Researcher: The target is the ferredoxin subunit of nitrite reductase or a ring-hydroxylating dioxygenase from Bacillaceae, possibly a single domain of it.

Target sequence: MMREVVFKKEDIEPGKMKSASLGKIPVVVCRTKDGEFYAYANRCLHQGAPLSEGALCGDTKRTDIHGNYEYIRDGEILRCPWHGLEYDIKNDGCMLAEPDKKLRSFNVTIEDDHVVVHK

Starting minibinder: NQEWHRVILRRGYDRFDVGVEIDVDRREILDLMLYHLYPLGSLEWIPDGEEKLSEREKRRIIEAILRYIRENQ

Predicted starting complex, target first:
Amino acid sequence: MMREVVFKKEDIEPGKMKSASLGKIPVVVCRTKDGEFYAYANRCLHQGAPLSEGALCGDTKRTDIHGNYEYIRDGEILRCPWHGLEYDIKNDGCMLAEPDKKLRSFNVTIEDDHVVVHK
Amino acid sequence: NQEWHRVILRRGYDRFDVGVEIDVDRREILDLMLYHLYPLGSLEWIPDGEEKLSEREKRRIIEAILRYIRENQ
């Protein structure tokens, strides 16, 4: 199956995600807080956990101030439910801890207010 | 009839976890996701997995899936 209409765009709130299928391929569709859609294979690279059962989170970074951290990019980091491995949704699904490893991505379009996932 | 299956493939000391979308009636792989499977269970996705597998390996994957389906009817 080359493409699949999976649900209405309103079925995913900004900052949330939802499991879907492209044919029989398990996928997870993420909606960032700015409203953009991303799709990835629904399988964590650590031990195969279903990523759709996790959460969309932000990232922490150290500031220029000694010992201080800032919470940034809320809703842009996909966190695995089992061991908390994190993936950069806006950067091709790359793992934060090991950026040379990434999830398989799928293209997403919005057609008549429906989310469509493509191979 | 389309199905989604996972098959472990060995190549020497390397192990691969292969997610397979298969057309059961046509005995044909429609898509696959190839992962290197590390000893502790972690996965590394390998892009272009169909290009990385030999035709013999793909036939063995199909045969393994079809055998599994038959044995679990």

Modeller: The structures and effects discussed here are computed predictions, with no binding measurements behind them.

Researcher: The first step is D17F/E44K. Binder D17 forms a salt bridge with target R43, and E44 rests against target K101. What happens?

Modeller: A large predicted loss, with no reliable binding pose. Removing two acids beside basic target residues probably spoils the charge match, though their effects can't be separated.

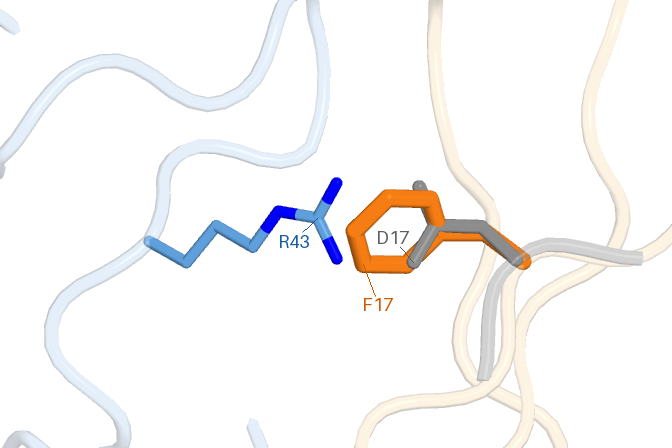
D17F near target R43, overlaid on the earlier pose, with the old side chain gray, the new one orange and target residues blue. Each close-up shows one of several predicted models, with close polar atoms joined by dashes; the description keeps to bonds found in a majority of the models.

Researcher: From the start again, M33Q/W45D? Binder M33 touches target A41 and R104, while W45 lies across target K102, L103 and R104.

Modeller: The calculation strongly disfavors it and cannot place the binder confidently. Both substitutions remove hydrophobic surface that this patch may need.

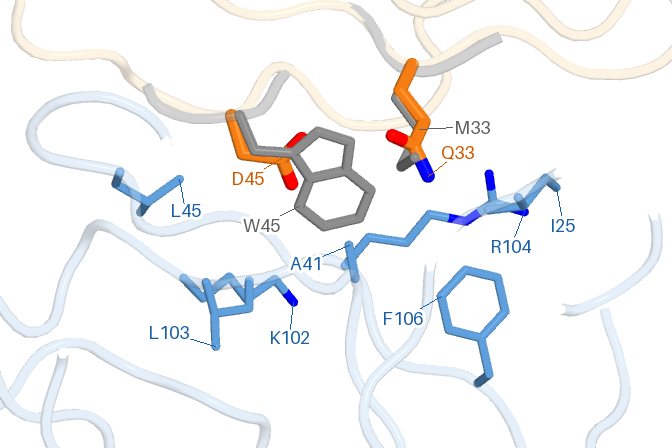
M33Q/W45D overlaid on the earlier pose, near target A41 and K102 to R104.

Researcher: And E21I? Binder E21 hydrogen-bonds to the target's K24 backbone, touches its I25 and pairs with its K119.

Modeller: Predicted affinity is much lower, and the pose is uncertain. Isoleucine's side chain can make neither polar interaction, a likely cause.

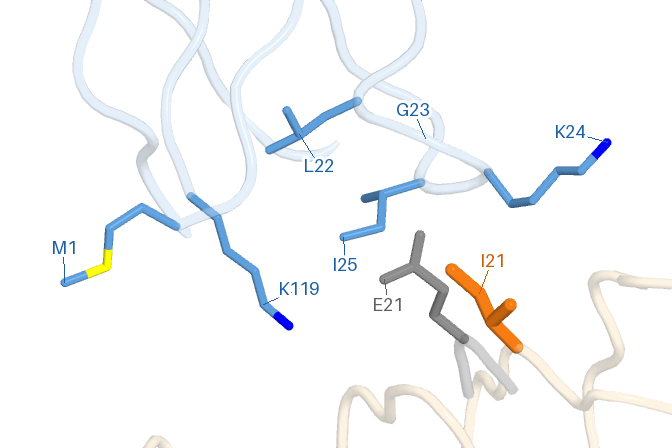
E21I near target K24, I25 and K119.

Researcher: D17E/G41I changes the binder's salt-bridge partner for target R43 and a glycine that grazes target H46 and Q47.

Modeller: It underperforms badly in silico, leaving no trustworthy contacts. The longer acid might fit poorly, or isoleucine might crowd the target loop.

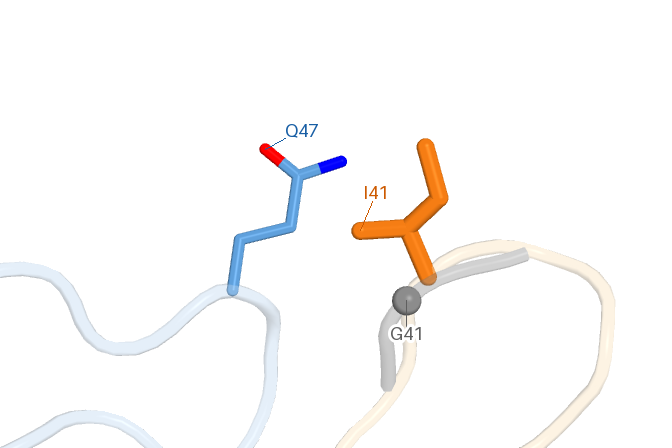
G41I beside target Q47.

Researcher: What about R6P/Y35F? Binder R6 lies against target R43, also positive, and Y35 touches target L45.

Modeller: The predicted effect is strongly negative, with no settled pose. Proline may disrupt the binder's first strand, but losing the tyrosine hydroxyl could also matter.

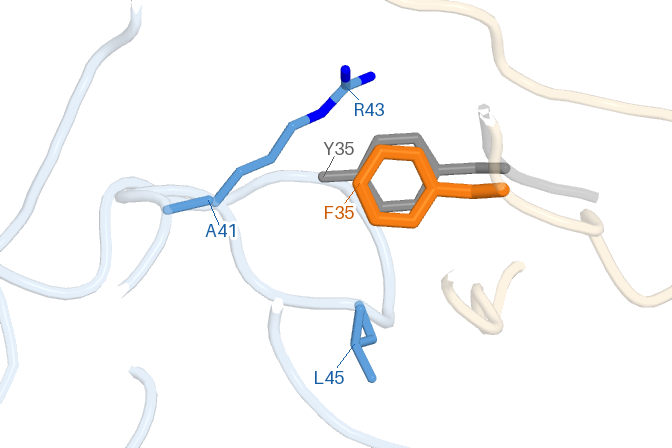
Y35F near target A41, R43 and L45.

Researcher: L30E/L40M? Binder L30 skims target K119, and L40 makes a backbone hydrogen bond to target Q47.

Modeller: This brings a large predicted loss and an unresolved pose. Those contacts don't explain it; a charge at position 30 might disturb the binder's own fold.

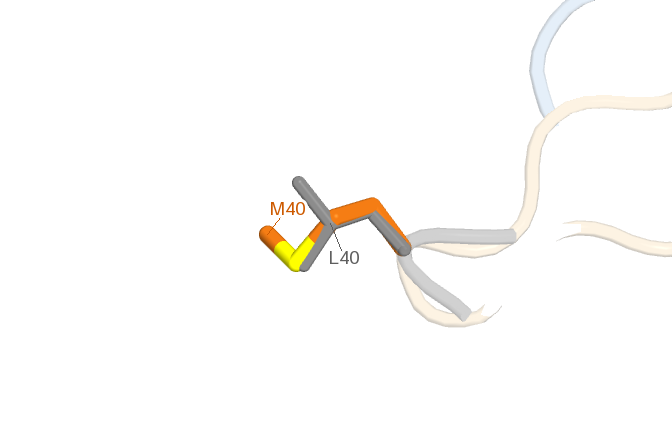
L40M, with no target residue close enough to draw.

Researcher: The next step is E3R. Binder E3, in the first strand, only brushes target K24.

Modeller: Predicted affinity is far lower, without a credible pose. So slight a contact explains little, though reversing the charge near a basic surface may cause repulsion.

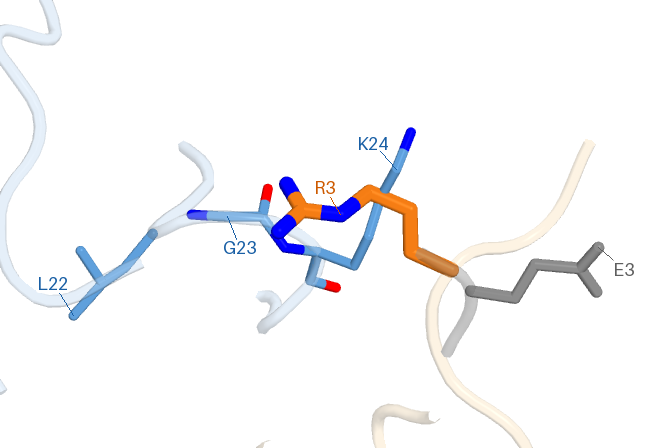
E3R overlaid on the earlier pose, near target L22, G23 and K24.

Researcher: M33W/G41L? Binder M33 meets target A41 and R104, and G41 sits just within reach of target H46 and Q47.

Modeller: The pair greatly underperforms in silico, and the binder's placement is unclear. Both residues grow, so either could crowd the interface.

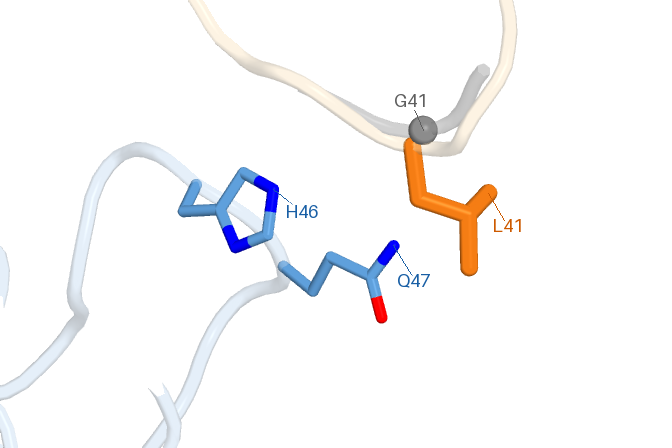
G41L overlaid on the earlier pose, near target H46 and Q47.

Researcher: How does D31Q fare? Binder D31 touches target I25 and forms salt bridges with target R104 and K119.

Modeller: It is heavily disfavored by the calculation, and no dependable complex emerges. Glutamine is longer and neutral, suggesting that this basic site needs the negative charge. The starting sequence remains the best design so far.

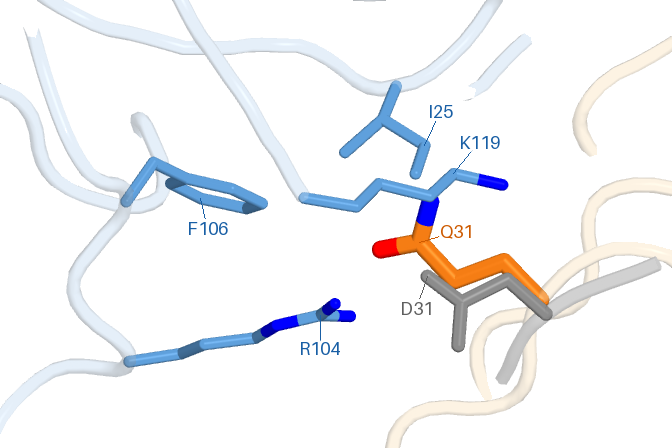
D31Q overlaid on the earlier pose, near target I25, R104 and K119.

Researcher: L40D alters the binder loop residue with the backbone hydrogen bond to target Q47.

Modeller: The predicted effect is positive, and L40D is carried forward. D40 only grazes Q47, so contacts don't explain the gain. Extra negative charge may suit this generally basic face.

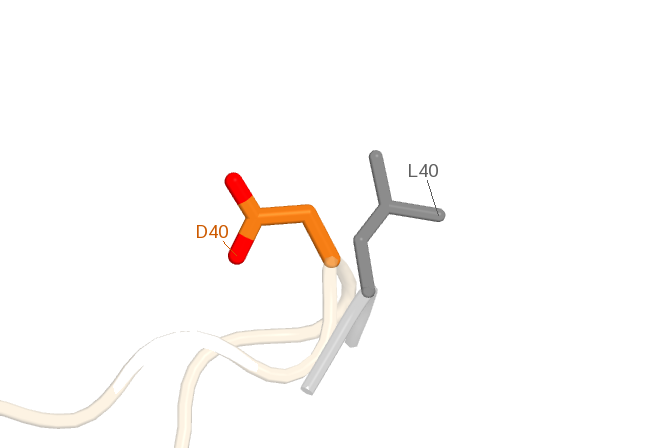
L40D, with no target residue close enough to draw.

Researcher: On that background, Q2Y/E21M? Binder Q2 touches target K24, while E21 engages target K24, I25 and K119.

Modeller: A large predicted loss, with no reliable pose. Losing E21's polar interactions could suffice, as E21I suggests, but tyrosine may contribute.

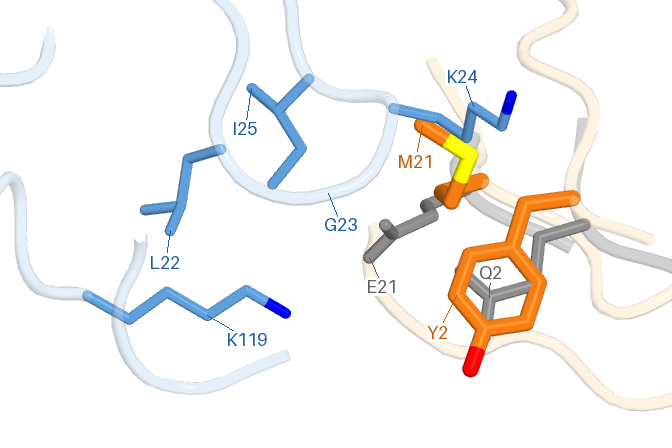
Q2Y/E21M overlaid on the earlier pose, near target K24, I25 and K119.

Researcher: And Q2D alone, at that same contact with target K24?

Modeller: The calculation strongly disfavors it and leaves the pose uncertain. A nearby lysine doesn't guarantee that an acid helps; aspartate's poor strand-forming tendency may outweigh any attraction.

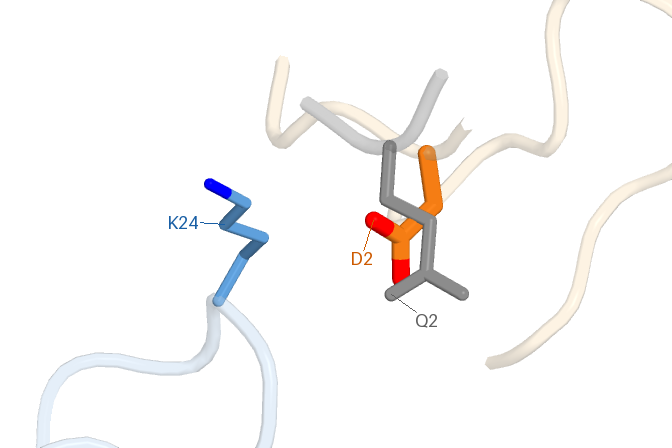
Q2D beside target K24.

Researcher: S42N/E44L? Binder S42 now lightly touches target L45 and H46, and E44 rests on target K101.

Modeller: Predicted affinity is much lower, and the contacts can't be trusted. Both variants replacing E44 do poorly, hinting that its charge matters, but neither isolates it.

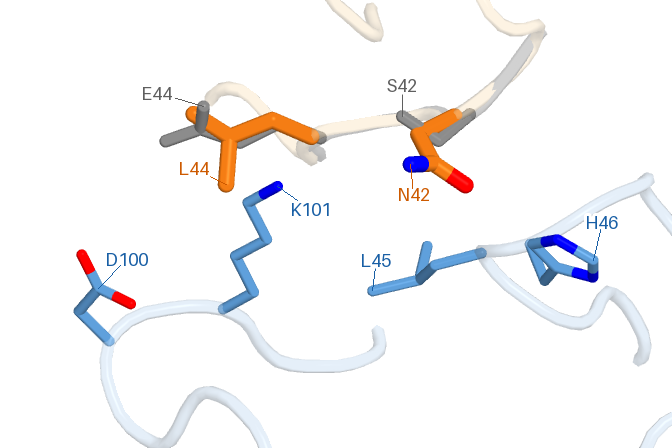
S42N/E44L overlaid on the earlier pose, near target L45, H46 and K101.

Researcher: What of Q2V/W4Y? Binder Q2 contacts target K24, and W4 covers target K24, I25 and P26.

Modeller: It outperforms the best design so far in silico, so both substitutions stay. The new residues keep the same partners, although binder D31 loses its salt bridge to target K119. Valine may stabilize the strand, or tyrosine may fit more comfortably.

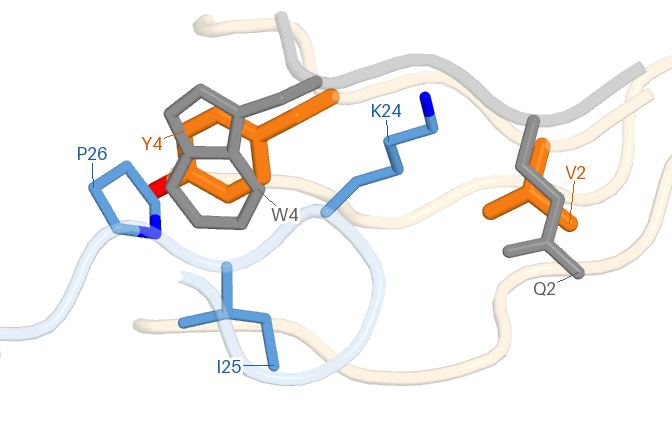
Q2V/W4Y near target K24, I25 and P26.

Researcher: D17E/L43F? Binder D17 pairs with target R43. Binder L43 touches target R43 and L45, sharing a backbone-to-backbone hydrogen bond with the latter.

Modeller: The predicted effect is negative, so neither is kept. Those interactions survive, F43 also reaches target C44 and G48, and binder S42 gains a backbone hydrogen bond with target H46. The contacts don't explain the loss, though the larger side chains might introduce strain.

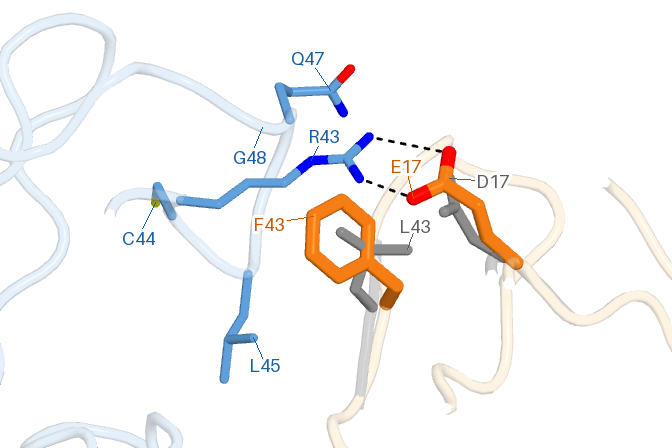
D17E/L43F near target R43, C44, L45 and G48.

Researcher: How about D17Y alone, replacing the partner of target R43?

Modeller: It gives a large predicted loss and no convincing pose. Tyrosine cannot supply the salt bridge. Since the glutamate variants also lose, size may matter alongside charge, although they carry other substitutions.

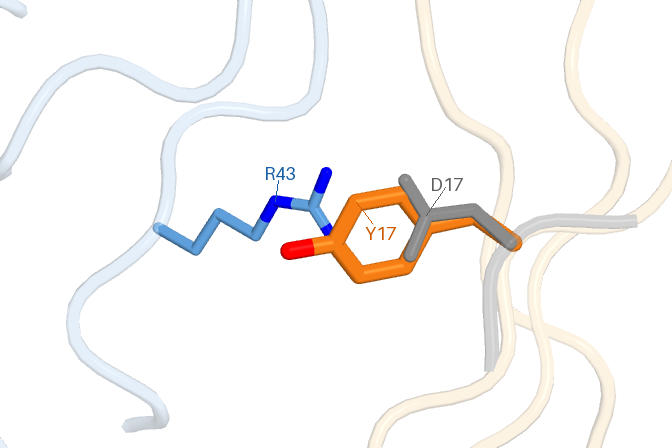
D17Y overlaid on the earlier pose, beside target R43.

Researcher: E3N/P47E? Binder E3 skims target K24, and P47, in a loop, has no consistent target contact.

Modeller: A predicted gain, and both are kept. N3 still skims K24, while E47 forms a salt bridge with target K102. Binder E21 also gains packing against target K24, and L30 a backbone hydrogen bond to target K119. The new charge pair is a plausible cause, but isn't isolated.

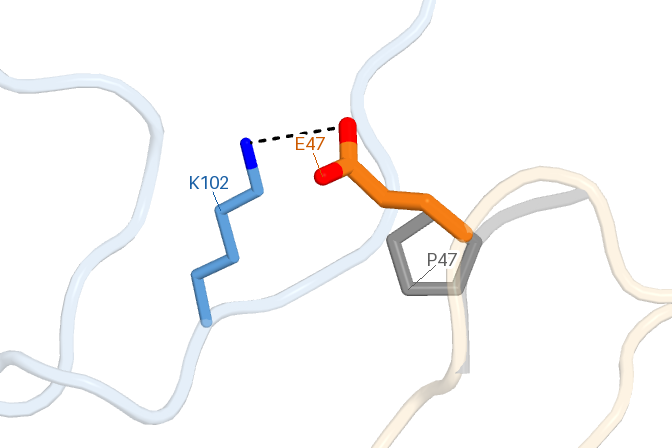
P47E beside target K102.

Researcher: R6E/H36R? Binder R6 sits against the like-charged target R43, while H36 makes no lasting target contact.

Modeller: Predicted affinity is about unchanged, so neither is adopted. E6 forms a salt bridge with R43, and R36 stays unengaged. Binder D31 regains its bridge to target K119, and M33 and Y35 reach target I25 and R43 respectively, but L30 loses its hydrogen bond. These changes may offset each other.

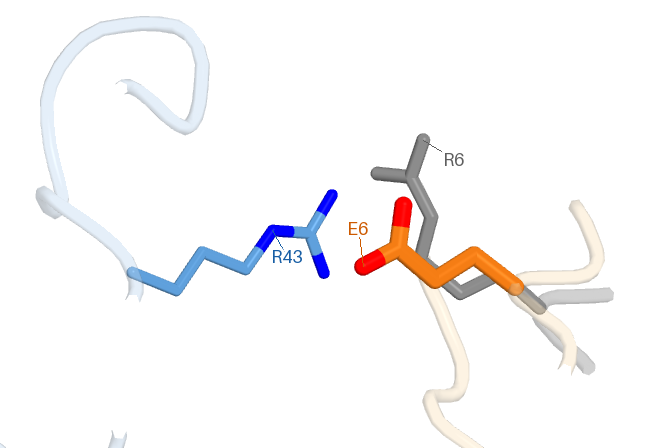
R6E beside target R43.

Researcher: Which design ranks highest overall?

Modeller: The one carrying Q2V/E3N/W4Y/L40D/P47E, which far outperforms the start in silico and has a confidently predicted interface: NVNYHRVILRRGYDRFDVGVEIDVDRREILDLMLYHLYPDGSLEWIEDGEEKLSEREKRRIIEAILRYIRENQ

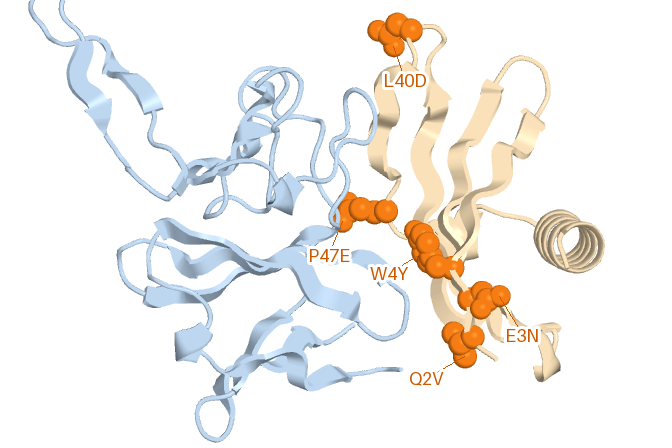
The final complex, with the target pale blue, the binder pale orange and side chains that differ from the start as orange spheres.

Researcher: What does this target want from a binder?

Modeller: The predictions favor well-placed acids facing the target's basic residues: binder D17 against R43, E21 against K119 and the K24 backbone, and D31 against R104. They also favor aspartate at binder loop position 40 and, less certainly, E44 and E47 near target K101 and K102.

The favored packing puts binder V2 and Y4 along target K24 to P26, M33 and W45 around target R104, and Y35 and L43 on target L45, though this evidence comes from paired substitutions.

The calculations argue against neutral replacements at binder positions 17, 21 and 31, arginine at 3 and aspartate at 2. More tentatively, they disfavor proline in the first strand, bulk at 41 and polar replacements for M33 and W45.